# Changes to a minibinder against a YbaK-associated domain protein

The target is a YbaK/aminoacyl-tRNA synthetase-associated domain-containing protein from Actinomycetes.

Target sequence: METQNNTYRKLIQLLKYHRARYRIIDHEPEGVTAIASELRGHALAAAAKSIVVAVKQKSAAPAHVLAVVSGVDRVDFESIRRMYGGTRAYFAPVTTAEDLAGSVSGTVLPFTFTDQMELIVDHNLLTHEEIFFNAARLDRSLALDTVDYQKIANPRIESIAQSG

Starting binder sequence: SRSRLERLLRRLDWRRVRRIISQAAAAFYRWLMRGKEDGAEQVIESGADQVLERIGLPDPEDDRALREELRRFFRAFRDEVRRELRQ

Backbone model:
């Protein structure tokens, strides 16, 4: 609870500092991307689905990636594994994911506030004028201008999605 | 296969897994009760993906196996709920 409130406040402070174009959308609590998209009133394809991925490495601790893909896609773990030269890529254990993201599953932001994971965004998501996501809360989402998102978050842009 | 899934289920904290699946089923039930005609498959896929994320299986082959079982479960669940709603 307190950690999620801090993460939400960090996001809003960051967006205000950069004068980002965003809208706040309040809704009943929901963490399933397809259902949240209906509550918010937009195409599922414009939803930013943020997944913390672990990449096992032979001689080091796992690397972590904040993988962001369109709501109609799934994360392509093999693509991420190859980028890092790892032996395996998989969903990070839930406690690790929540610690790194500062929020619970279904509310993970498409932003990093730690240097312990790399932000990688699938290029297809960035073709939409706005992206939509739960803003570190189950009951509040943002619609964020995609150009502003790219400028502020400055993600690594790759092909990391597969049809789902 | 059946054998792989059975071994996986024995290794899981099934009390936790059952709670995660039950929460997803409850969200899907509320969605079904809104009477939407289209989009159930996207909701099933999105829900299954979130369940797998919350479980956090370290072996991708186990992810694939469990995902298929979750799809089957949610499709059967949808069909049963819709049958009851028509009555």
């Amino acid at each position: 609870m307190e950690t999620q409130n801090n993460t939400y406040r960090k996001l809003i402070q960051l967006l205000k500092y950069h004068r980002a174009r965003y809208r706040i959308i309040d809704h009943e609590p929901e963490g399933v991307t397809a259902i949240a998209s209906e509550l918010r009133g937009h195409a599922l394809a414009a939803a930013a689905k943020s997944i913390v991925v672990a990449v096992k490495q032979k001689s080091a601790a796992p690397a972590h990636v904040l993988a962001v893909v369109s709501g109609v896609d799934r994360v392509d773990f093999e693509s991420i594994r190859r980028m890092y030269g790892g032996t395996r890529a998989y969903f990070a254990p839930v406690t690790t994911a929540e610690d790194l993201a500062g929020s619970v599953s279904g509310t993970v932001l498409p932003f990093t506030f730690t240097d312990q994971m790399e932000l990688i965004v699938d290029h297809n998501l960035l073709t939409h004028e706005e992206i939509f996501f739960n803003a570190a809360r189950l009951d509040r989402s943002l619609a964020l201008d995609t150009v502003d998102y790219q400028k502020i978050a400055n993600p690594r842009i790759e092909s990391i999605a597969q049809s789902g | 296969s059946r054998s792989r899934l059975e071994r996986l289920l024995r290794r899981l904290d099934w009390r936790r897994v059952r709670r995660i699946i039950s929460q997803a089923a409850a969200a899907f039930y509320r969605w079904l009760m809104r009477g939407k005609e289209d989009g159930a498959e996207q909701v099933i896929e999105s829900g299954a993906d979130q369940v797998l994320e919350r479980i956090g299986l370290p072996d991708p082959e186990d992810d694939r196996a469990l995902r298929e079982e979750l799809r089957r479960f949610f499709r059967a669940f949808r069909d049963e709920v819709r049958r009851e709603l028509r009555q």

All structures and effects on binding described here come from computation, not from measurement.

## Trial 1: Q42E/E53H

In the starting binder, Gln42 rests against target Leu44, while Glu53 contacts target Ile51 and Phe91 and hydrogen-bonds to Ser105. With Q42E/E53H, predicted affinity decreases sharply, and the starting design remains the running best. Both new residues keep the packing, but the hydrogen bond disappears. Neither that loss nor either charge change can be singled out as the cause.

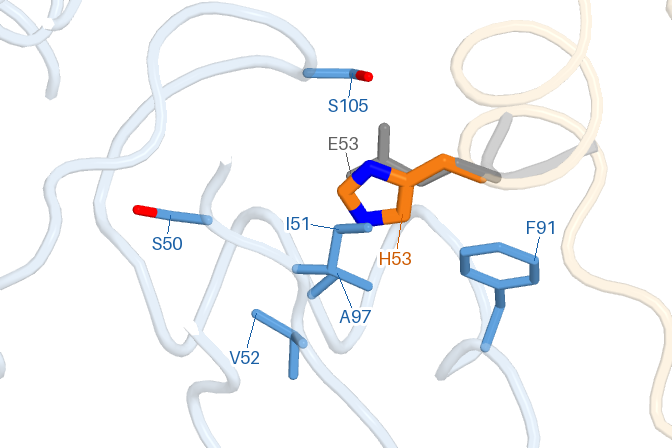
E53H with target Ile51, Phe91 and Ser105, showing the old side chain in gray, the new in orange and target residues in blue. Throughout, dashed lines are the polar contacts of just the one model drawn; the text counts only contacts that most of the models share.

## Trial 2: G47L

Gly47, in binder helix 3, only grazes target Val32. G47L is predicted to improve binding and becomes the running best. Leucine sits against Val32, and covering this nonpolar side chain probably outweighs the contacts lost by binder Ser46, Gln50 and Glu53. Leucine also generally suits a helix better than glycine does.

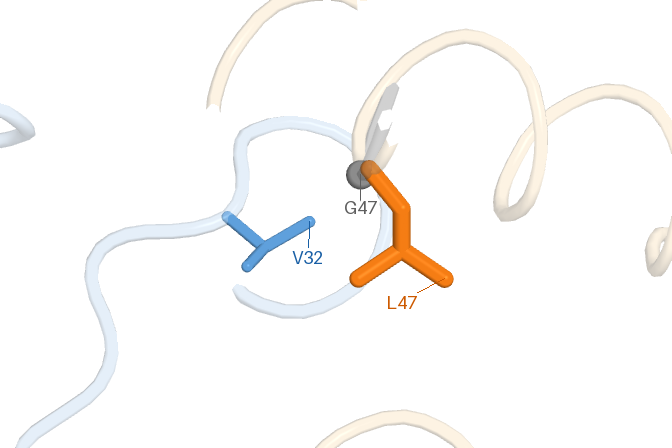
G47L beside target Val32.

## Trial 3: E53M

Binder Glu53 now contacts target Phe91 and hydrogen-bonds to Ser105. E53M leaves predicted affinity about the same and is not kept. Methionine retains only the Phe91 contact, suggesting that the hydrogen bond contributes little.

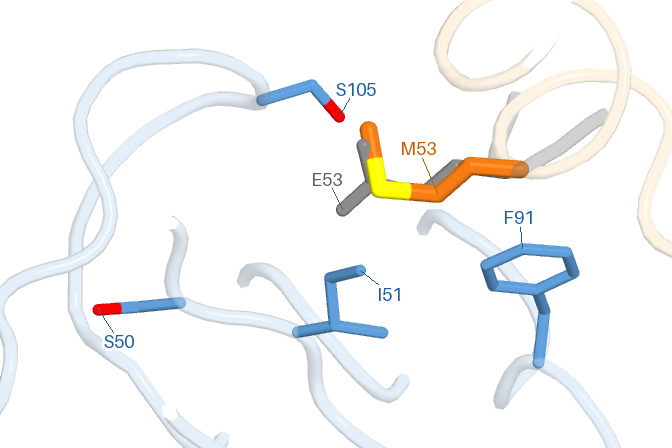
E53M among target Ser50, Ile51, Phe91 and Ser105.

## Trial 4: R34N/L57M

The binder's Arg34, in helix 2, and Leu57, in a loop, lightly brush target Ile35 and Tyr90, respectively. The modelled interaction gets weaker with R34N/L57M, and the pair is dropped. Asn34 has no lasting contact, Met57 stays marginal, and binder Lys36 loses its packing against target Glu38. These small differences do not clearly explain the result.

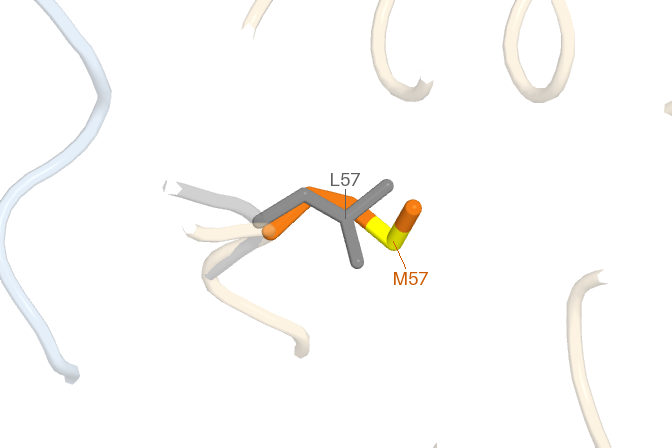
L57M, with no target residue near enough to draw.

## Trial 5: W31N/V43Y

Binder Trp31 (helix 2) and Val43 (helix 3) both lie against target Ile35, and Trp31 also contacts and hydrogen-bonds to target Glu38. W31N/V43Y is predicted to impair binding severely and is discarded. The variant cannot be placed reliably on the target. Removing a large ring, crowding the site with tyrosine, or both may disrupt the fit around Ile35.

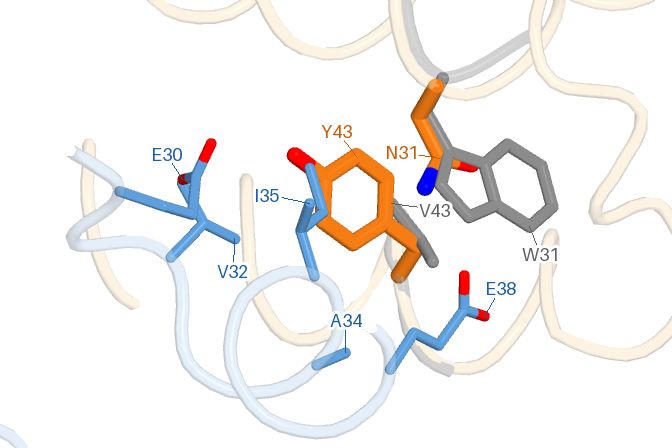
W31N/V43Y laid onto the earlier pose, near target Ala34, Ile35 and Glu38.

## Trial 6: Q42W

Gln42, in binder helix 3, touches target Leu44. Predicted affinity holds roughly steady with Q42W, so glutamine stays. Tryptophan reaches target Val72 as well as Leu44, but extra nonpolar contact here apparently brings no net benefit.

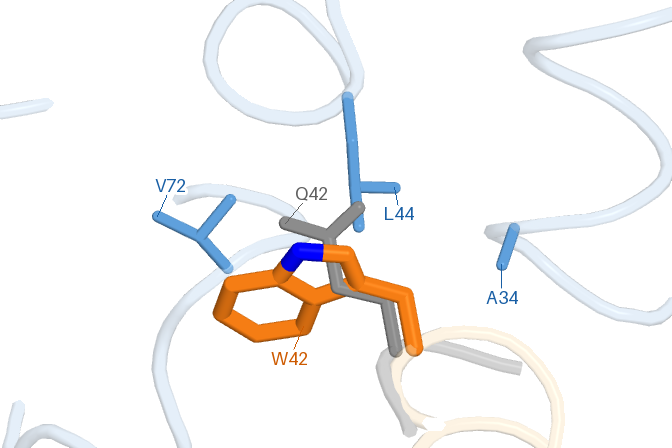
Q42W with target Ala34, Leu44 and Val72.

## Trial 7: L47M/D49E

Binder Leu47 covers target Val32, and Asp49 on the same helix forms a salt bridge with target Lys49. L47M/D49E leaves the modelled interaction essentially unchanged and is not adopted. Met47 still meets Val32, and Glu49 keeps the bridge while packing against Lys49. Although nearby contacts shift, both changes preserve the original chemistry, which probably explains the tolerance.

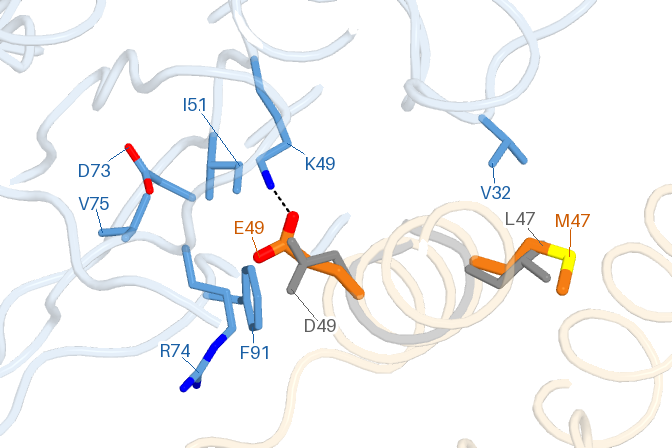
L47M/D49E with target residues including Val32 and Lys49.

## Trial 8: E53N/P60W

Binder Glu53 engages target Phe91 and Ser105, and Pro60, in helix 4, leans on target Arg88. E53N/P60W makes no appreciable difference to predicted affinity, and the running best stands. Asn53 keeps only Phe91, and Trp60 finds no stable partner. A new salt bridge from binder Asp59 to target Lys56 may compensate, or the lost contacts may matter little.

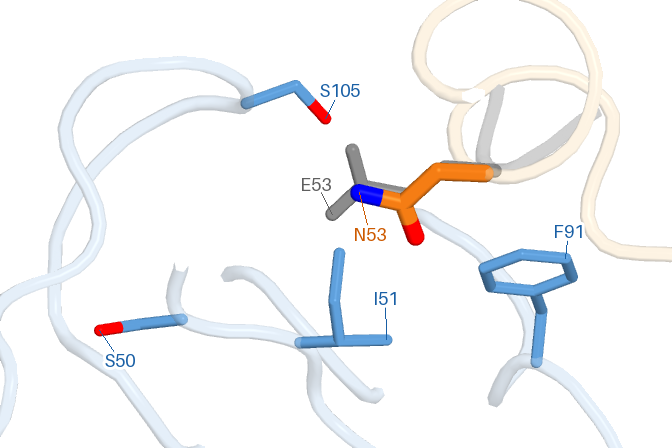
E53N near target Ile51, Phe91 and Ser105.

## Trial 9: K36E/Q42H

Lys36, in a binder loop, makes a salt bridge with target Glu38, while Gln42 meets target Leu44. Predicted affinity decreases with K36E/Q42H, and neither change is kept. His42 preserves the Leu44 contact, but Glu36 puts a negative charge beside Glu38. Trading attraction for repulsion is the likelier cause, although it is not tested alone.

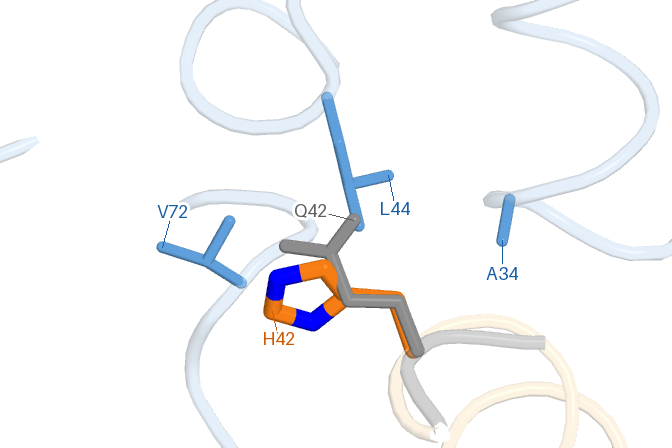
Q42H with target Ala34, Leu44 and Val72.

## Trial 10: E45W/L52K

In binder helix 3, Glu45 scarcely reaches target Arg74, and Leu52 lies against target Phe91. The modelled interaction gets much weaker with E45W/L52K, which is set aside. No dependable bound arrangement emerges. Placing a charge at a nonpolar contact is a plausible cost, but so is replacing an acid near Arg74 with a bulky ring.

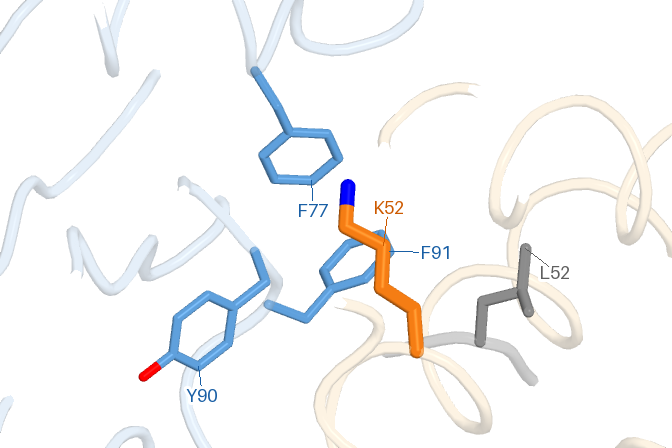
L52K laid onto the earlier pose, with target Phe77, Tyr90 and Phe91.

## Trial 11: Q50H/G56A

Gln50, in binder helix 3, hydrogen-bonds to the backbone of target Gly31, and Gly56, in the following loop, skims target Phe91. Predicted affinity increases with Q50H/G56A, and both changes join G47L in the running best.

His50 exchanges the hydrogen bond for packing against target Val32 and Ser105, and Ala56 settles against Phe91. Elsewhere, binder Ser46 regains a hydrogen bond to the target Thr33 backbone, Pro60 reaches target Tyr90, and Glu53 trades its Ser105 bond for contact with target Ile51. Closer packing probably accounts for the gain, though the two changes cannot be credited separately.

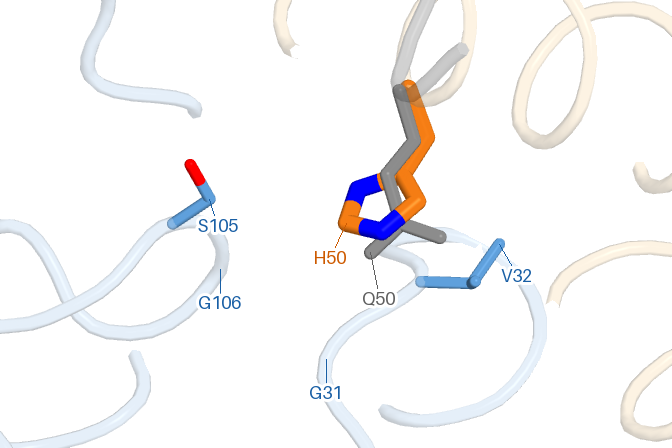
Q50H with target Gly31, Val32, Ser105 and Gly106.

## Trial 12: S46T

Ser46, in binder helix 3, hydrogen-bonds to the backbone of target Thr33 and Ala34 and nestles against Ala34. S46T is predicted to impair binding greatly, so serine stays. Threonine still touches Ala34 but loses the hydrogen bonds, and a new salt bridge from binder Arg30 to target Glu30 does not compensate. The added methyl group probably keeps the hydroxyl from aligning with the backbone.

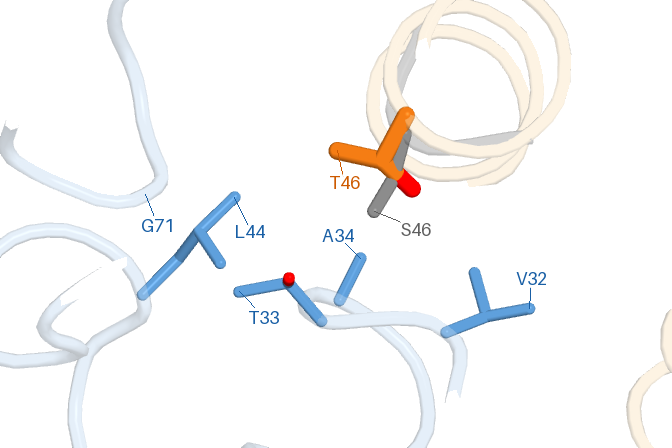
S46T with target Val32, Thr33, Ala34 and Leu44.

## Trial 13: W31N/S46T

Binder Trp31 spans target Ile35 and Glu38, while Ser46 bonds to the target backbone. With W31N/S46T, predicted affinity decreases steeply, and the pair is rejected. Asn31 still touches Ile35 and hydrogen-bonds to Glu38, but no longer packs against the latter. Thr46 again lacks the backbone bonds. S46T alone could explain a large loss, leaving the effect of W31N uncertain.

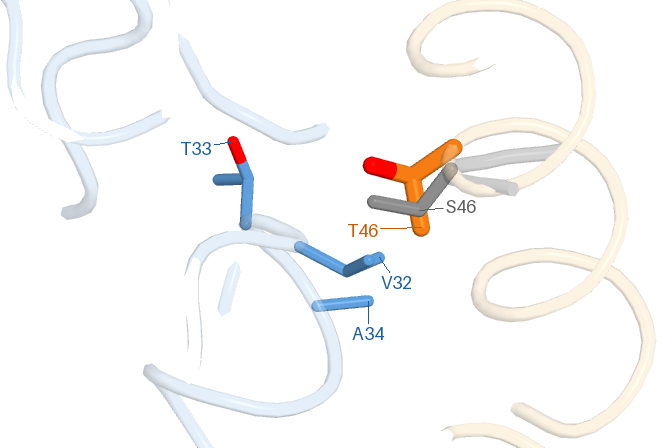
S46T beside target Val32, Thr33 and Ala34.

## Trial 14: K36Y/L52F

Binder Lys36 pairs with target Glu38, and Leu52 contacts target Phe91. K36Y/L52F makes the modelled interaction far weaker and is not carried forward. The binder's placement becomes too uncertain to assign contacts. Tyrosine cannot form the salt bridge, and phenylalanine may be too bulky beside Phe91, so either could contribute.

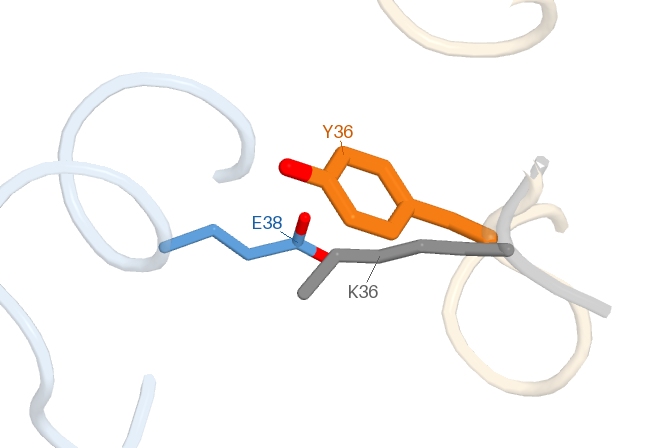
K36Y laid onto the earlier pose, beside target Glu38.

## Trial 15: A27Y/W31L

In binder helix 2, Ala27 just reaches target Glu30 and Ile35, while Trp31 holds Ile35 and Glu38. A large decrease in predicted affinity follows A27Y/W31L, and the running best stands. Tyr27 contacts target Glu30, Val32 and Ile35, but Leu31 merely brushes Glu38. Binder Lys36 also loses its salt bridge, and binder Val43 its Ile35 contact. Tryptophan may support these neighbours, or tyrosine may displace them.

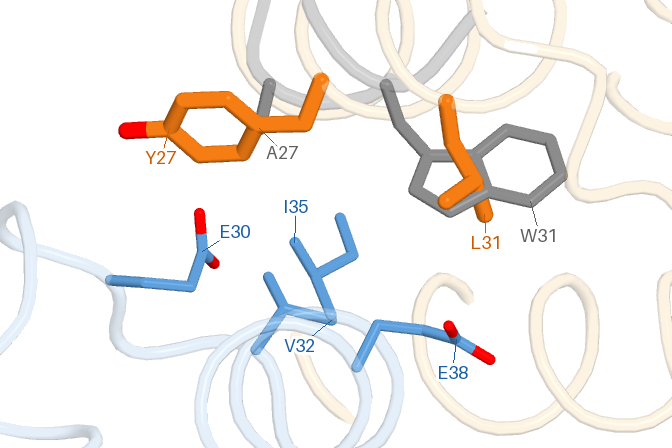
A27Y/W31L with target Glu30, Val32, Ile35 and Glu38.

## Trial 16: W31F/L47H

Binder Trp31 contacts target Ile35 and donates a hydrogen bond to Glu38, and Leu47 covers target Val32. W31F/L47H is predicted to impair binding heavily and is dropped. Phe31 keeps the packing but cannot donate that bond, while His47 touches both Val32 and Ile35. The missing donor, a polar ring on a nonpolar patch, or both may be responsible.

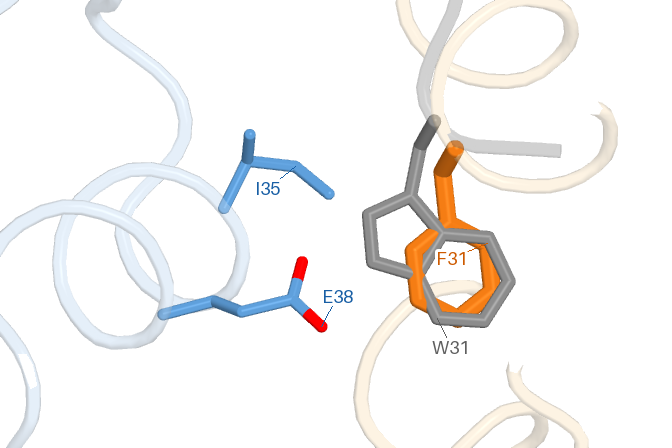
W31F with target Ile35 and Glu38.

## The final design and what the predictions favor

The best design overall carries G47L/Q50H/G56A. Its predicted binding is far better than that of the starting design, and its interface is modelled with confidence.

Final binder sequence: SRSRLERLLRRLDWRRVRRIISQAAAAFYRWLMRGKEDGAEQVIESLADHVLERIALPDPEDDRALREELRRFFRAFRDEVRRELRQ

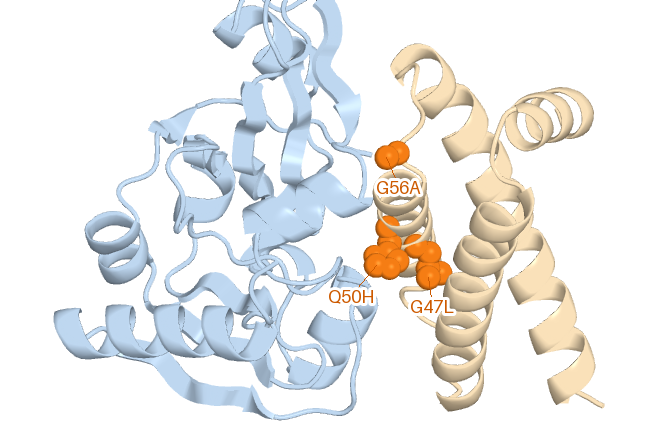
The final complex, with the target in pale blue, the binder in pale orange and the G47L/Q50H/G56A side chains as orange spheres.

The predictions favor a binder that combines precise polar contacts with snug packing. The clearest requirement is a small hydroxyl side chain, serine, at binder position 46, facing the backbone of target Thr33 and Ala34. Position 47 favors a nonpolar side chain over target Val32, either leucine or, apparently, methionine.

Evidence from paired changes is less direct. It supports binder Trp31 and Val43 around target Ile35, a positive Lys36 beside target Glu38, Leu52 and Ala56 against target Phe91, and His50 against target Val32 and Ser105. Either acid serves at position 49, opposite target Lys49. Binder positions 42 and 53 accept some replacements without predicted gain.

The predictions argue against threonine at binder position 46 and against Q42E/E53H. They also disfavor every tested pair that replaces binder Trp31, Arg34, Lys36 or Leu52, even when new contacts form elsewhere.